Engineer: How does an antibody grip a surface where lysines sit among small hydrophobic side chains and a few acids? Covering those charges costs hydration, which the interface has to repay. The site lies mostly on strands of a putative ATP-dependent zinc protease domain-containing protein from Candidatus Berkelbacteria.

The target sequence, possibly a single domain, is: MKKKKKIIGVIEKIVIAGCNGKKKKVLARIDTGAALTSIDETIARKIGYLETIKEFEKRLSICEKKILKMNRAERENCFSNTPGLKKYIKINSAHGFSFRPIVNISLNINNMDIESEATIIDRSHLKYPVIIGRKDLSGFLVNIISEKI

The starting Fv is: VH: EVQLQESGPSLVKPSQTLSLTCSVTGDSVTSHEWSWIRKFPGNKLEYMGYIDEKGVTFYHPSLKSRISITRDTSKNQYYLQLNSVTTEDTATYYCARSGSGYWGQGTSVTVSS VL: DIVLTQSPATLSVTPGDSVSLSCRASQSVKKFLHWYQQKSHESPRLLIKYATTLESGIPSRFSGSGSGTDFTLSINSVETEDFGMYFCQQNWRLLETFGGGTKLEIK

The predicted pose of the binder on its target:
């Protein structure tokens, strides 16, 4: 028998954990228009990815002049052995390209535990530091009228 | 040197509102998550709720209809308000910085006619 | 809600004995389980955080183990100052909860 899907709103207070026993309680936007979950750099640091971010940025700066000309294997070599890094992603925007780290996360959303991954993006100018994407929403029905937990 | 100190009445009558203050020194109420916990007669501990560094609150579901946690950043204090108390709210009340060893001394509150 | 069940409820020992206190969670709390000591008329004192990490200033005779749902606090060679109440606490969920406690008392 399948479990019933839980109902959640468009804004949820969640628990997010990274590594080294670190976690944070945050407000997250539930975003059915996003494929992947993303988190602000400040949240990522608080959940244990400070060294990951520092090392990723260091390696990116070393490779920066050549990274767009590199093949996939060469790009992977740029970031190999970065502590805590799961993978990376190239993000296209109106202002160009950026490369961002992807890390493992554990989520609790409305008492449902989810093991997932998140892109670390600068969201310091946005109201919600965390966006929950469709990949992490399969156990839920989203009530678009409810704006709170 | 983080220190927390509870203050408020030691006796409250049923149906009244219990109001407690936590004064924080050595840290800012806007830099961490701050909680209220109570210990009933018989040594049962109950997490009542918290206010986070952005002022967002969370309350124990059984208390949600009558609890309020607020703060005053200029006084570096945060507060508990519990409405419509009964004798079952008799407890020692603690303020604490969430997830840490920093707890107040506790204040004993009796709800009685 | 996550229920934490502590056993035994009371543990009577002689100073010098080694003891283990159990805490079981109704659902996984991963490693987000913490141990407190509370003596009469004092506030709770954090002993172990994240199941296994000894808090600064806590004697090394205290140790913690476990993850998920089954956790243990161990005291190697109990001292007279160790008698009192011991509580486990989880903070994996938004609603944080405490165990019912174990009273450690002198035999």
């Amino acid at each position: 028998m399948k479990k019933k899907k839980k109902i959640i709103g468009v804004i949820e207070k969640i628990v997010i954990a990274g590594c080294n026993g670190k976690k944070k309680k945050v407000l997250a936007r539930i975003d059915t228009g996003a494929a992947l979950t993303s988190i602000d750099e400040t949240i990522a640091r608080k959940i244990g990815y400070l060294e990951t971010i520092k090392e990723f940025e260091k390696r990116l700066s070393i490779c920066e002049k050549k990274i767009l000309k590199m093949n996939r294997a060469e790009r992977e070599n740029c970031f190999s052995n970065t502590p805590g890094l799961k993978k990376y992603i190239k993000i296209n925007s109106a202002h160009g390209f950026s490369f961002r780290p992807i890390v493992n996360i554990s989520l609790n959303i409305n008492n449902m535990d989810i093991e997932s991954e998140a892109t670390i993006i600068d969201r310091s100018h946005l109201k919600y530091p965390v966006i929950i994407g469709r990949k992490d929403l399969s156990g839920f029905l989203v009530n678009i009228i409810s704006e709170k937990i | 040197e983080v220190q927390l100190q509870e203050s408020g009445p030691s006796l409250v009558k049923p149906s009244q509102t219990l109001s407690l203050t936590c004064s924080v020194t050595g840290d800012s109420v806007t830099s961490h998550e701050w909680s209220w916990i109570r210990k009933f007669p018989g040594n049962k501990l109950e997490y009542m709720g918290y206010i986070d560094e952005k002022g967002v609150t969370f309350y124990h579901p059984s208390l949600k209809s009558r609890i309020s946690i607020t703060r005053d950043t200029s006084k570096n204090q945060y507060y508990l308000q519990l409405n419509s108390v009964t004798t079952e709210d008799t407890a020692t009340y603690y303020c604490a910085r969430s997830g840490s060893g920093y707890w107040g001394q506790g204040t004993s509150v009796t709800v009685s006619s | 809600d996550i229920v934490l069940t502590q056993s035994p409820a009371t543990l009577s020992v002689t100073p010098g004995d080694s003891v283990s206190l159990s805490c079981r969670a109704s659902q996984s709390v991963k490693k987000f389980l913490h141990w407190y000591q509370q003596k009469s008329h004092e506030s709770p004192r954090l002993l172990i955080k994240y199941a296994t990490t000894l808090e600064s200033g806590i004697p090394s005779r205290f140790s913690g183990s476990g993850s998920g749902t089954d956790f243990t606090l161990s005291i190697n060679s109990v001292e007279t100052e160790d008698f009192g109440m011991y509580f486990c606490q989880q903070n994996w969920r938004l609603l944080e909860t405490f165990g019912g406690g174990t009273k450690l008392e002198i035999k």

Analyst: Every binding effect here is a prediction, drawn from structures that are themselves computed. Numbering is sequential along each chain, and residues without a VH or VL label belong to the target. Initially, acidic VH residues meet Lys13, Lys24, Lys25 and Lys46, while VL covers Val15, Ala17 and Lys23 and reaches Asp113 and Glu115.

Engineer: With that as the baseline, what does VL Leu94 to Trp do in CDR-L3?

Analyst: The variant ranks lower. Leucine rests against Lys13, Val15 and Lys25, and tryptophan trades that packing for a backbone hydrogen bond to Lys25. The VH Glu33 salt bridge also shifts from Lys25 to Lys24, suggesting that the larger ring disturbs its surroundings.

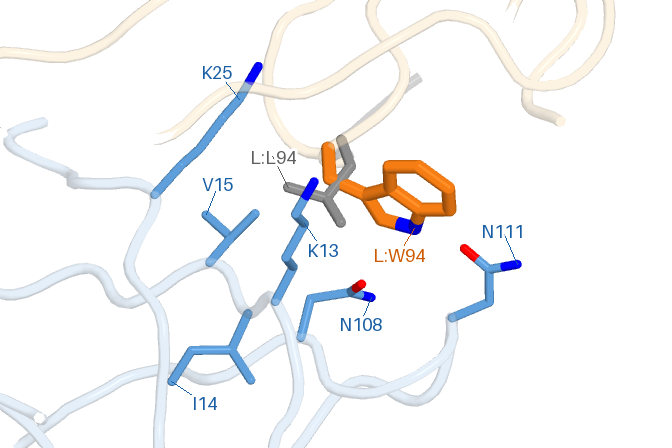
VL Leu94 to Trp near Lys13, Val15 and Lys25, with the old side chain gray, the new one orange and target residues blue. The close-ups each come from a single predicted structure, whose polar contacts are dashed; some don't hold up in repeat predictions, and the text doesn't count them.

Engineer: What about VH Val56 to Leu in CDR-H2, together with VL Arg93 to Ser in CDR-L3?

Analyst: The modelled interface improves, and this becomes the baseline. VH Leu56 contacts Leu27, as valine does. Serine gives up arginine's hydrogen bond to Asn111 and salt bridge to Asp113, but VL Gln27 now bonds to the Asn111 backbone and VL Lys30 pairs with Asp113. Neighbours may be compensating, though neither change can be credited alone.

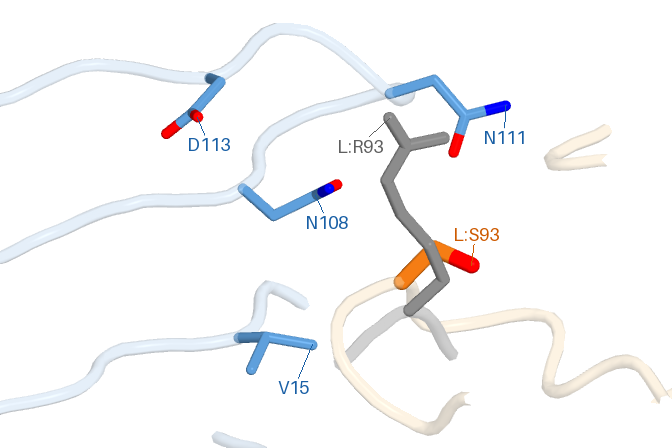
VL Arg93 to Ser beside Val15, Asn108, Asn111 and Asp113.

Engineer: How does VL Phe32 to Asn fare in CDR-L1?

Analyst: It is predicted to bind far more weakly. The phenyl ring lies across Ala17, Gly21 and Lys23, whereas asparagine retains only Lys23. Such small target residues probably leave a shallow surface that suits a broad, nonpolar ring.

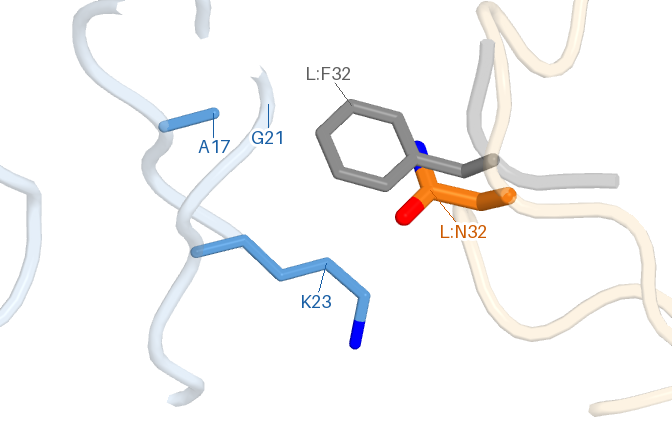
VL Phe32 to Asn with Ala17, Gly21 and Lys23.

Engineer: And VL Tyr50 to Gln in CDR-L2, combined with VL Trp92 to Thr in CDR-L3?

Analyst: That pair ranks far lower. In the baseline, the tyrosine only grazes Gly21, but the tryptophan spans Val15, Ala17, Ser106, Leu107, Asn108 and Asp113. Losing that coverage is the likelier cause, although the changes come together and the variant has no reliable placement on the target.

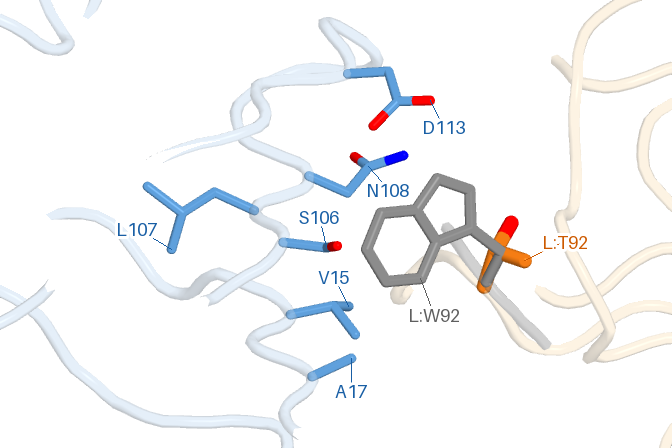
VL Trp92 to Thr, overlaid on the earlier design's pose, near Val15, Ala17, Asn108 and Asp113.

Engineer: What does VL Leu94 to Trp do on the present baseline?

Analyst: The ranking is essentially unchanged, so leucine stays. Tryptophan again bonds to Lys25 through the backbone, but here it also packs against Lys13, Ile14 and Lys25. The salt bridges of VH Glu33 and VH Asp52 move to Lys24. The retained packing may explain why the same change is tolerated in this context.

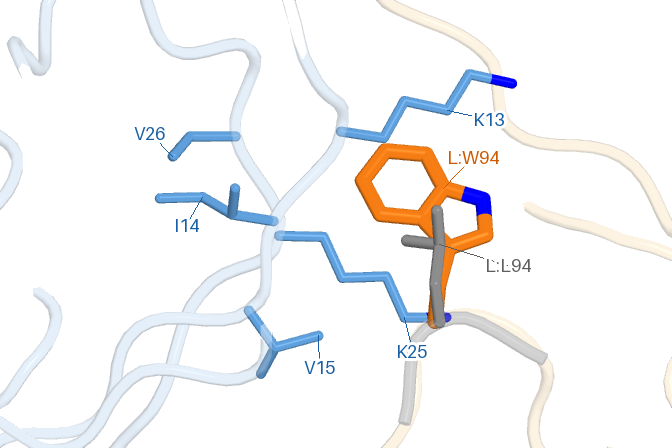
VL Leu94 to Trp among Lys13, Ile14, Val15 and Lys25.

Engineer: What follows from VL Lys30 to Tyr in CDR-L1?

Analyst: It is expected to reduce affinity sharply. Lysine leans on Ser106 and forms salt bridges with Asp113 and Glu115. Tyrosine's contacts are too uncertain to describe, but a neutral ring cannot replace that charge pairing, which plausibly explains the loss.

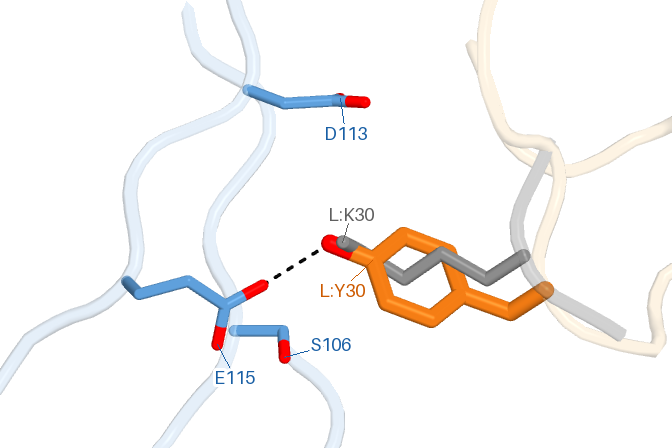
VL Lys30 to Tyr beside Ser106, Asp113 and Glu115.

Engineer: Back in CDR-L3, how about VL Ser93 to Asp?

Analyst: The modelled interface deteriorates greatly. Serine only brushes Val15, Asn108 and Asn111, while aspartate hydrogen-bonds to Asn108 and sits against Asn111, so the contacts do not explain the result. An acid near Asp113 might pay for repulsion or lost hydration.

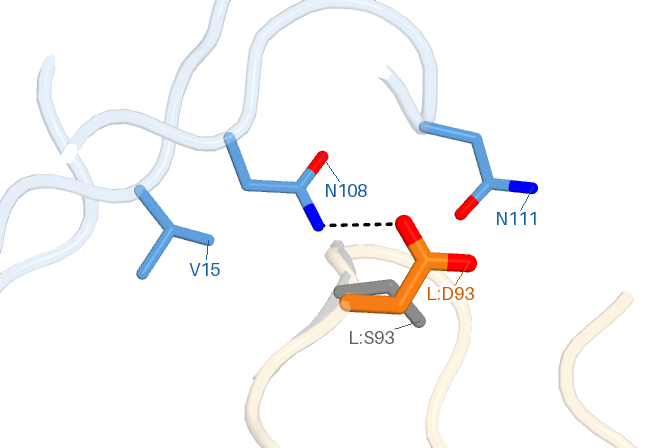
VL Ser93 to Asp with Val15, Asn108 and Asn111.

Engineer: Suppose VL Lys30 to Tyr comes with VL Ser93 to Asn?

Analyst: This is expected to be a much weaker binder. No dependable binding arrangement emerges, and the lysine that pairs with Asp113 and Glu115 is again absent. The tyrosine change fares badly alone, so asparagine's own effect remains unknown.

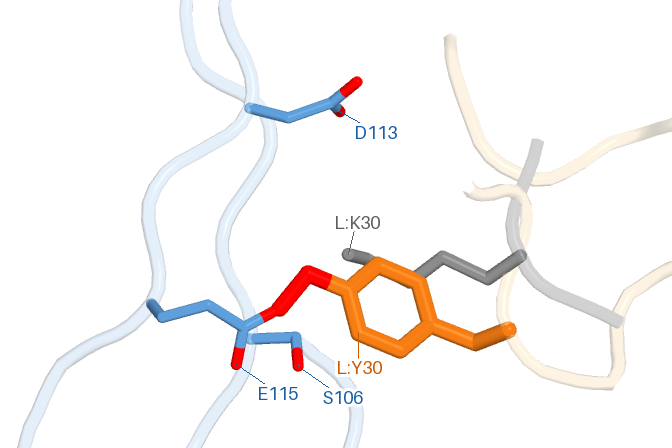
VL Lys30 to Tyr near Ser106, Asp113 and Glu115.

Engineer: What about VH Glu53 to Tyr in CDR-H2, plus VL Trp92 to Tyr?

Analyst: The variant ranks far below the baseline. One change removes the acid paired with Lys24, and the other shrinks the ring lying between Val15 and Asp113. Either could matter, and the new contacts cannot be assigned with confidence.

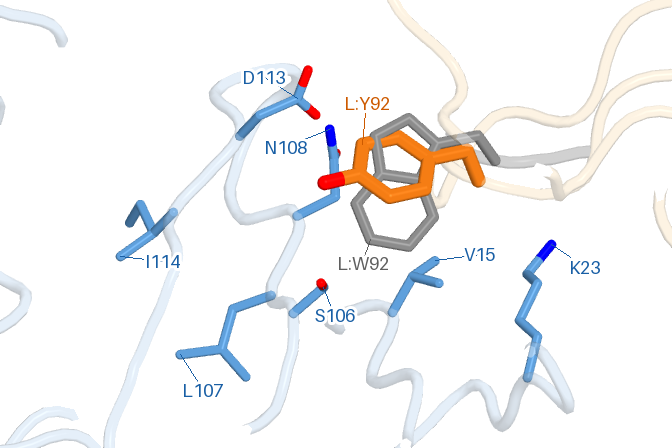
VL Trp92 to Tyr amid Val15, Lys23, Ser106, Asn108 and Asp113.

Engineer: How does VL Tyr50 to Ile fare?

Analyst: It is predicted to bind more tightly and is carried forward. Isoleucine settles against Gly21, which tyrosine hardly reaches, and VL Trp92 regains a hydrogen bond to Asp113 seen in the starting design. A compact, branched side chain seems to fit this target loop more closely.

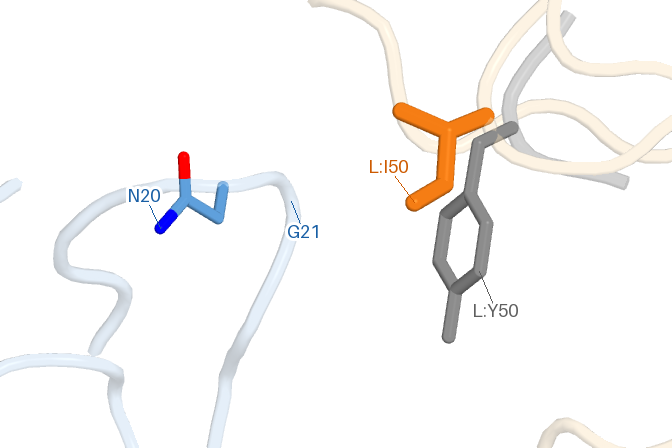
VL Tyr50 to Ile beside Asn20 and Gly21.

Engineer: And VH Glu53 to Asp, with VL Asn91 to Phe in CDR-L3?

Analyst: Together they are expected to reduce affinity greatly. Aspartate keeps the charge but loses the salt bridges to Lys24 and the helical Lys46, presumably because it is shorter. Phenylalanine preserves the packing and backbone bond at Lys23, yet VL Ile50 loses its hold on Gly21. The blame cannot be divided between them.

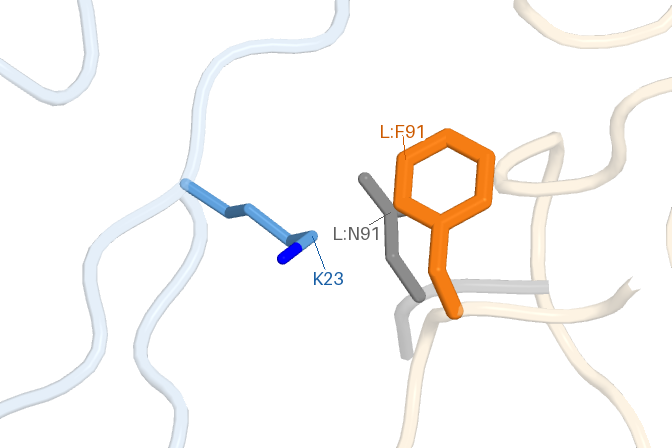
VL Asn91 to Phe next to Lys23.

Engineer: What does VL Trp92 to Leu do by itself?

Analyst: Binding is predicted to be far weaker. Tryptophan bridges the strands bearing Val15 and Asn108 and hydrogen-bonds to Asp113, whereas the leucine variant cannot be placed reliably. This isolates the position and suggests that hydrophobicity is not enough without the indole's breadth or polar NH.

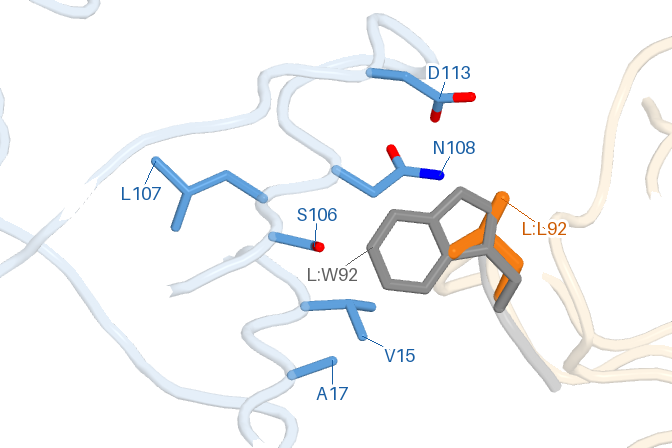
VL Trp92 to Leu, superimposed on the earlier design's pose, with Val15, Ala17, Leu107 and Asp113.

Engineer: Further along CDR-L3, what about VL Glu96 to Tyr?

Analyst: It ranks lower. A salt bridge to Lys25 becomes a hydrogen bond, VH Glu33 and VH Tyr50 stop packing against that lysine, and VH Glu53 loses Lys24. Lost charge and added bulk may both unsettle this cluster.

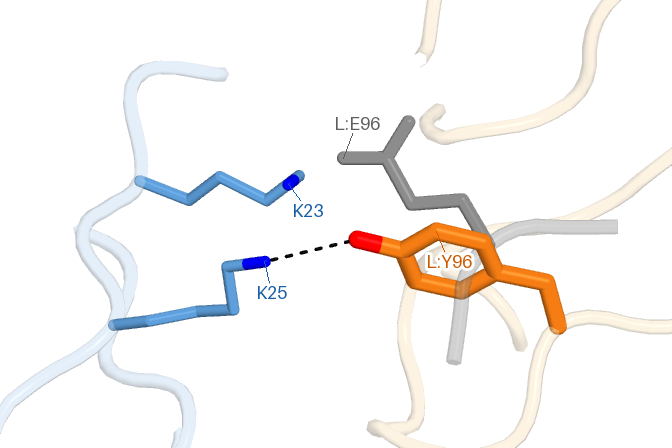
VL Glu96 to Tyr near Lys23 and Lys25.

Engineer: How do VL Ser28 to Arg and VL Phe32 to Ala behave together in CDR-L1?

Analyst: The modelled interface deteriorates severely. Arginine, like serine, merely skims Asp113. Alanine abandons Ala17 and Gly21 and scarcely meets Lys23, although VL Asn91 gains a hydrogen bond there. Losing the ring is the probable cause, in line with the earlier asparagine variant, but arginine may contribute.

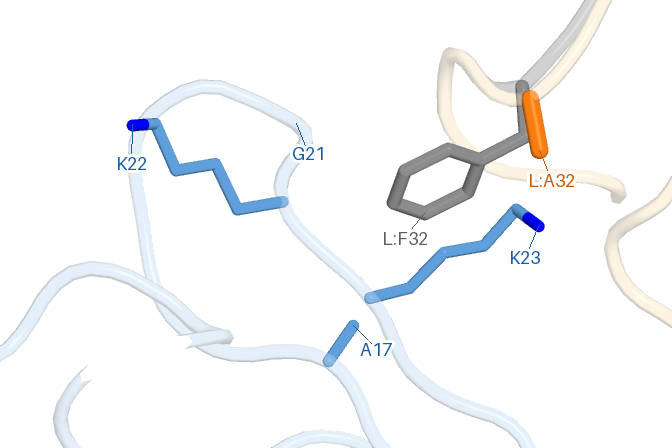
VL Phe32 to Ala with Ala17, Gly21, Lys22 and Lys23.

Engineer: What happens with VL Asn91 to Gln?

Analyst: A weaker binder is expected. The backbone hydrogen bond to Lys23 survives, but the packing there disappears, as does the bond from VL Trp92 to Asp113. The extra methylene apparently fits less well, despite the same amide chemistry.

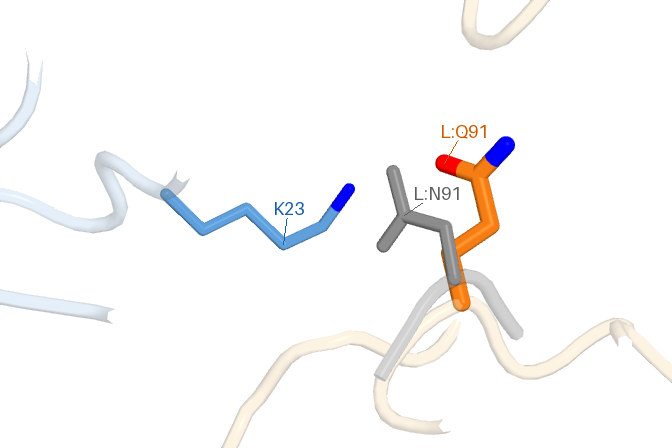
VL Asn91 to Gln beside Lys23.

Engineer: And VH Tyr50 to Asp in CDR-H2?

Analyst: That change is expected to enhance affinity, and it joins the baseline. Ring packing against Lys25 gives way to a salt bridge, while VH Glu33 lets go of that lysine. VH Leu56 gains contact with Lys13, and VL Leu94 gains a backbone hydrogen bond to Lys25. The benefit may come from a better-placed acid and a closer fit around it.

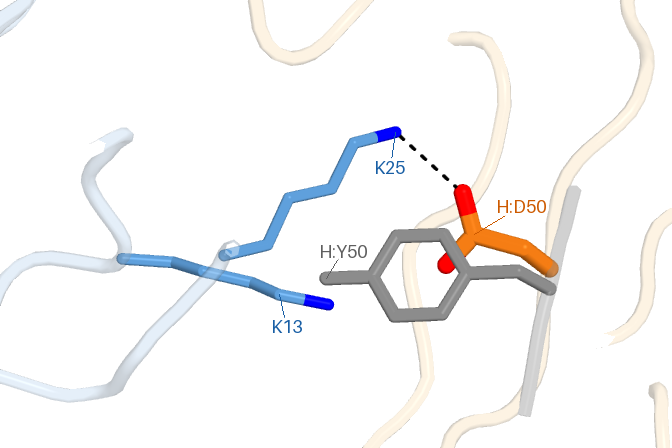
VH Tyr50 to Asp with Lys13 and Lys25.

Engineer: Which design comes out best overall?

Analyst: The one carrying VH Tyr50 to Asp, VH Val56 to Leu, VL Tyr50 to Ile and VL Arg93 to Ser. It ranks far higher than the start, and its interface is predicted with confidence.

Its sequence is: VH: EVQLQESGPSLVKPSQTLSLTCSVTGDSVTSHEWSWIRKFPGNKLEYMGDIDEKGLTFYHPSLKSRISITRDTSKNQYYLQLNSVTTEDTATYYCARSGSGYWGQGTSVTVSS VL: DIVLTQSPATLSVTPGDSVSLSCRASQSVKKFLHWYQQKSHESPRLLIKIATTLESGIPSRFSGSGSGTDFTLSINSVETEDFGMYFCQQNWSLLETFGGGTKLEIK

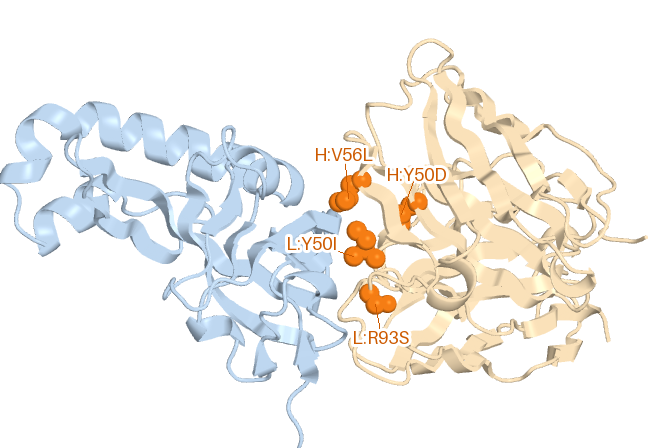
The whole final complex, with the target pale blue, the binder pale orange and side chains that differ from the start as orange spheres.

Engineer: So what does this target want from a binder?

Analyst: The predictions favor well-placed charges around an aromatic core. VH Asp50 and VL Glu96 pair with Lys25, VH Asp52 and VH Glu53 with Lys24, and the latter also reaches Lys46. The acidic patch at Asp113 and Glu115 takes the opposite charge, from VL Lys30. Broad rings cover the small residues, with VL Trp92 over Val15 and Ala17, and VL Phe32 over Ala17 and Gly21. Aliphatic side chains at VL Ile50, VL Leu94 and VH Leu56 complete the packing, and the short amide of VL Asn91 suits Lys23.

They disfavor shrinking either ring, replacing the charges of VL Lys30 or VL Glu96 with tyrosine, lengthening VL Asn91, or putting an acid at VL position 93. Tryptophan at VL position 94 offers no predicted gain over leucine.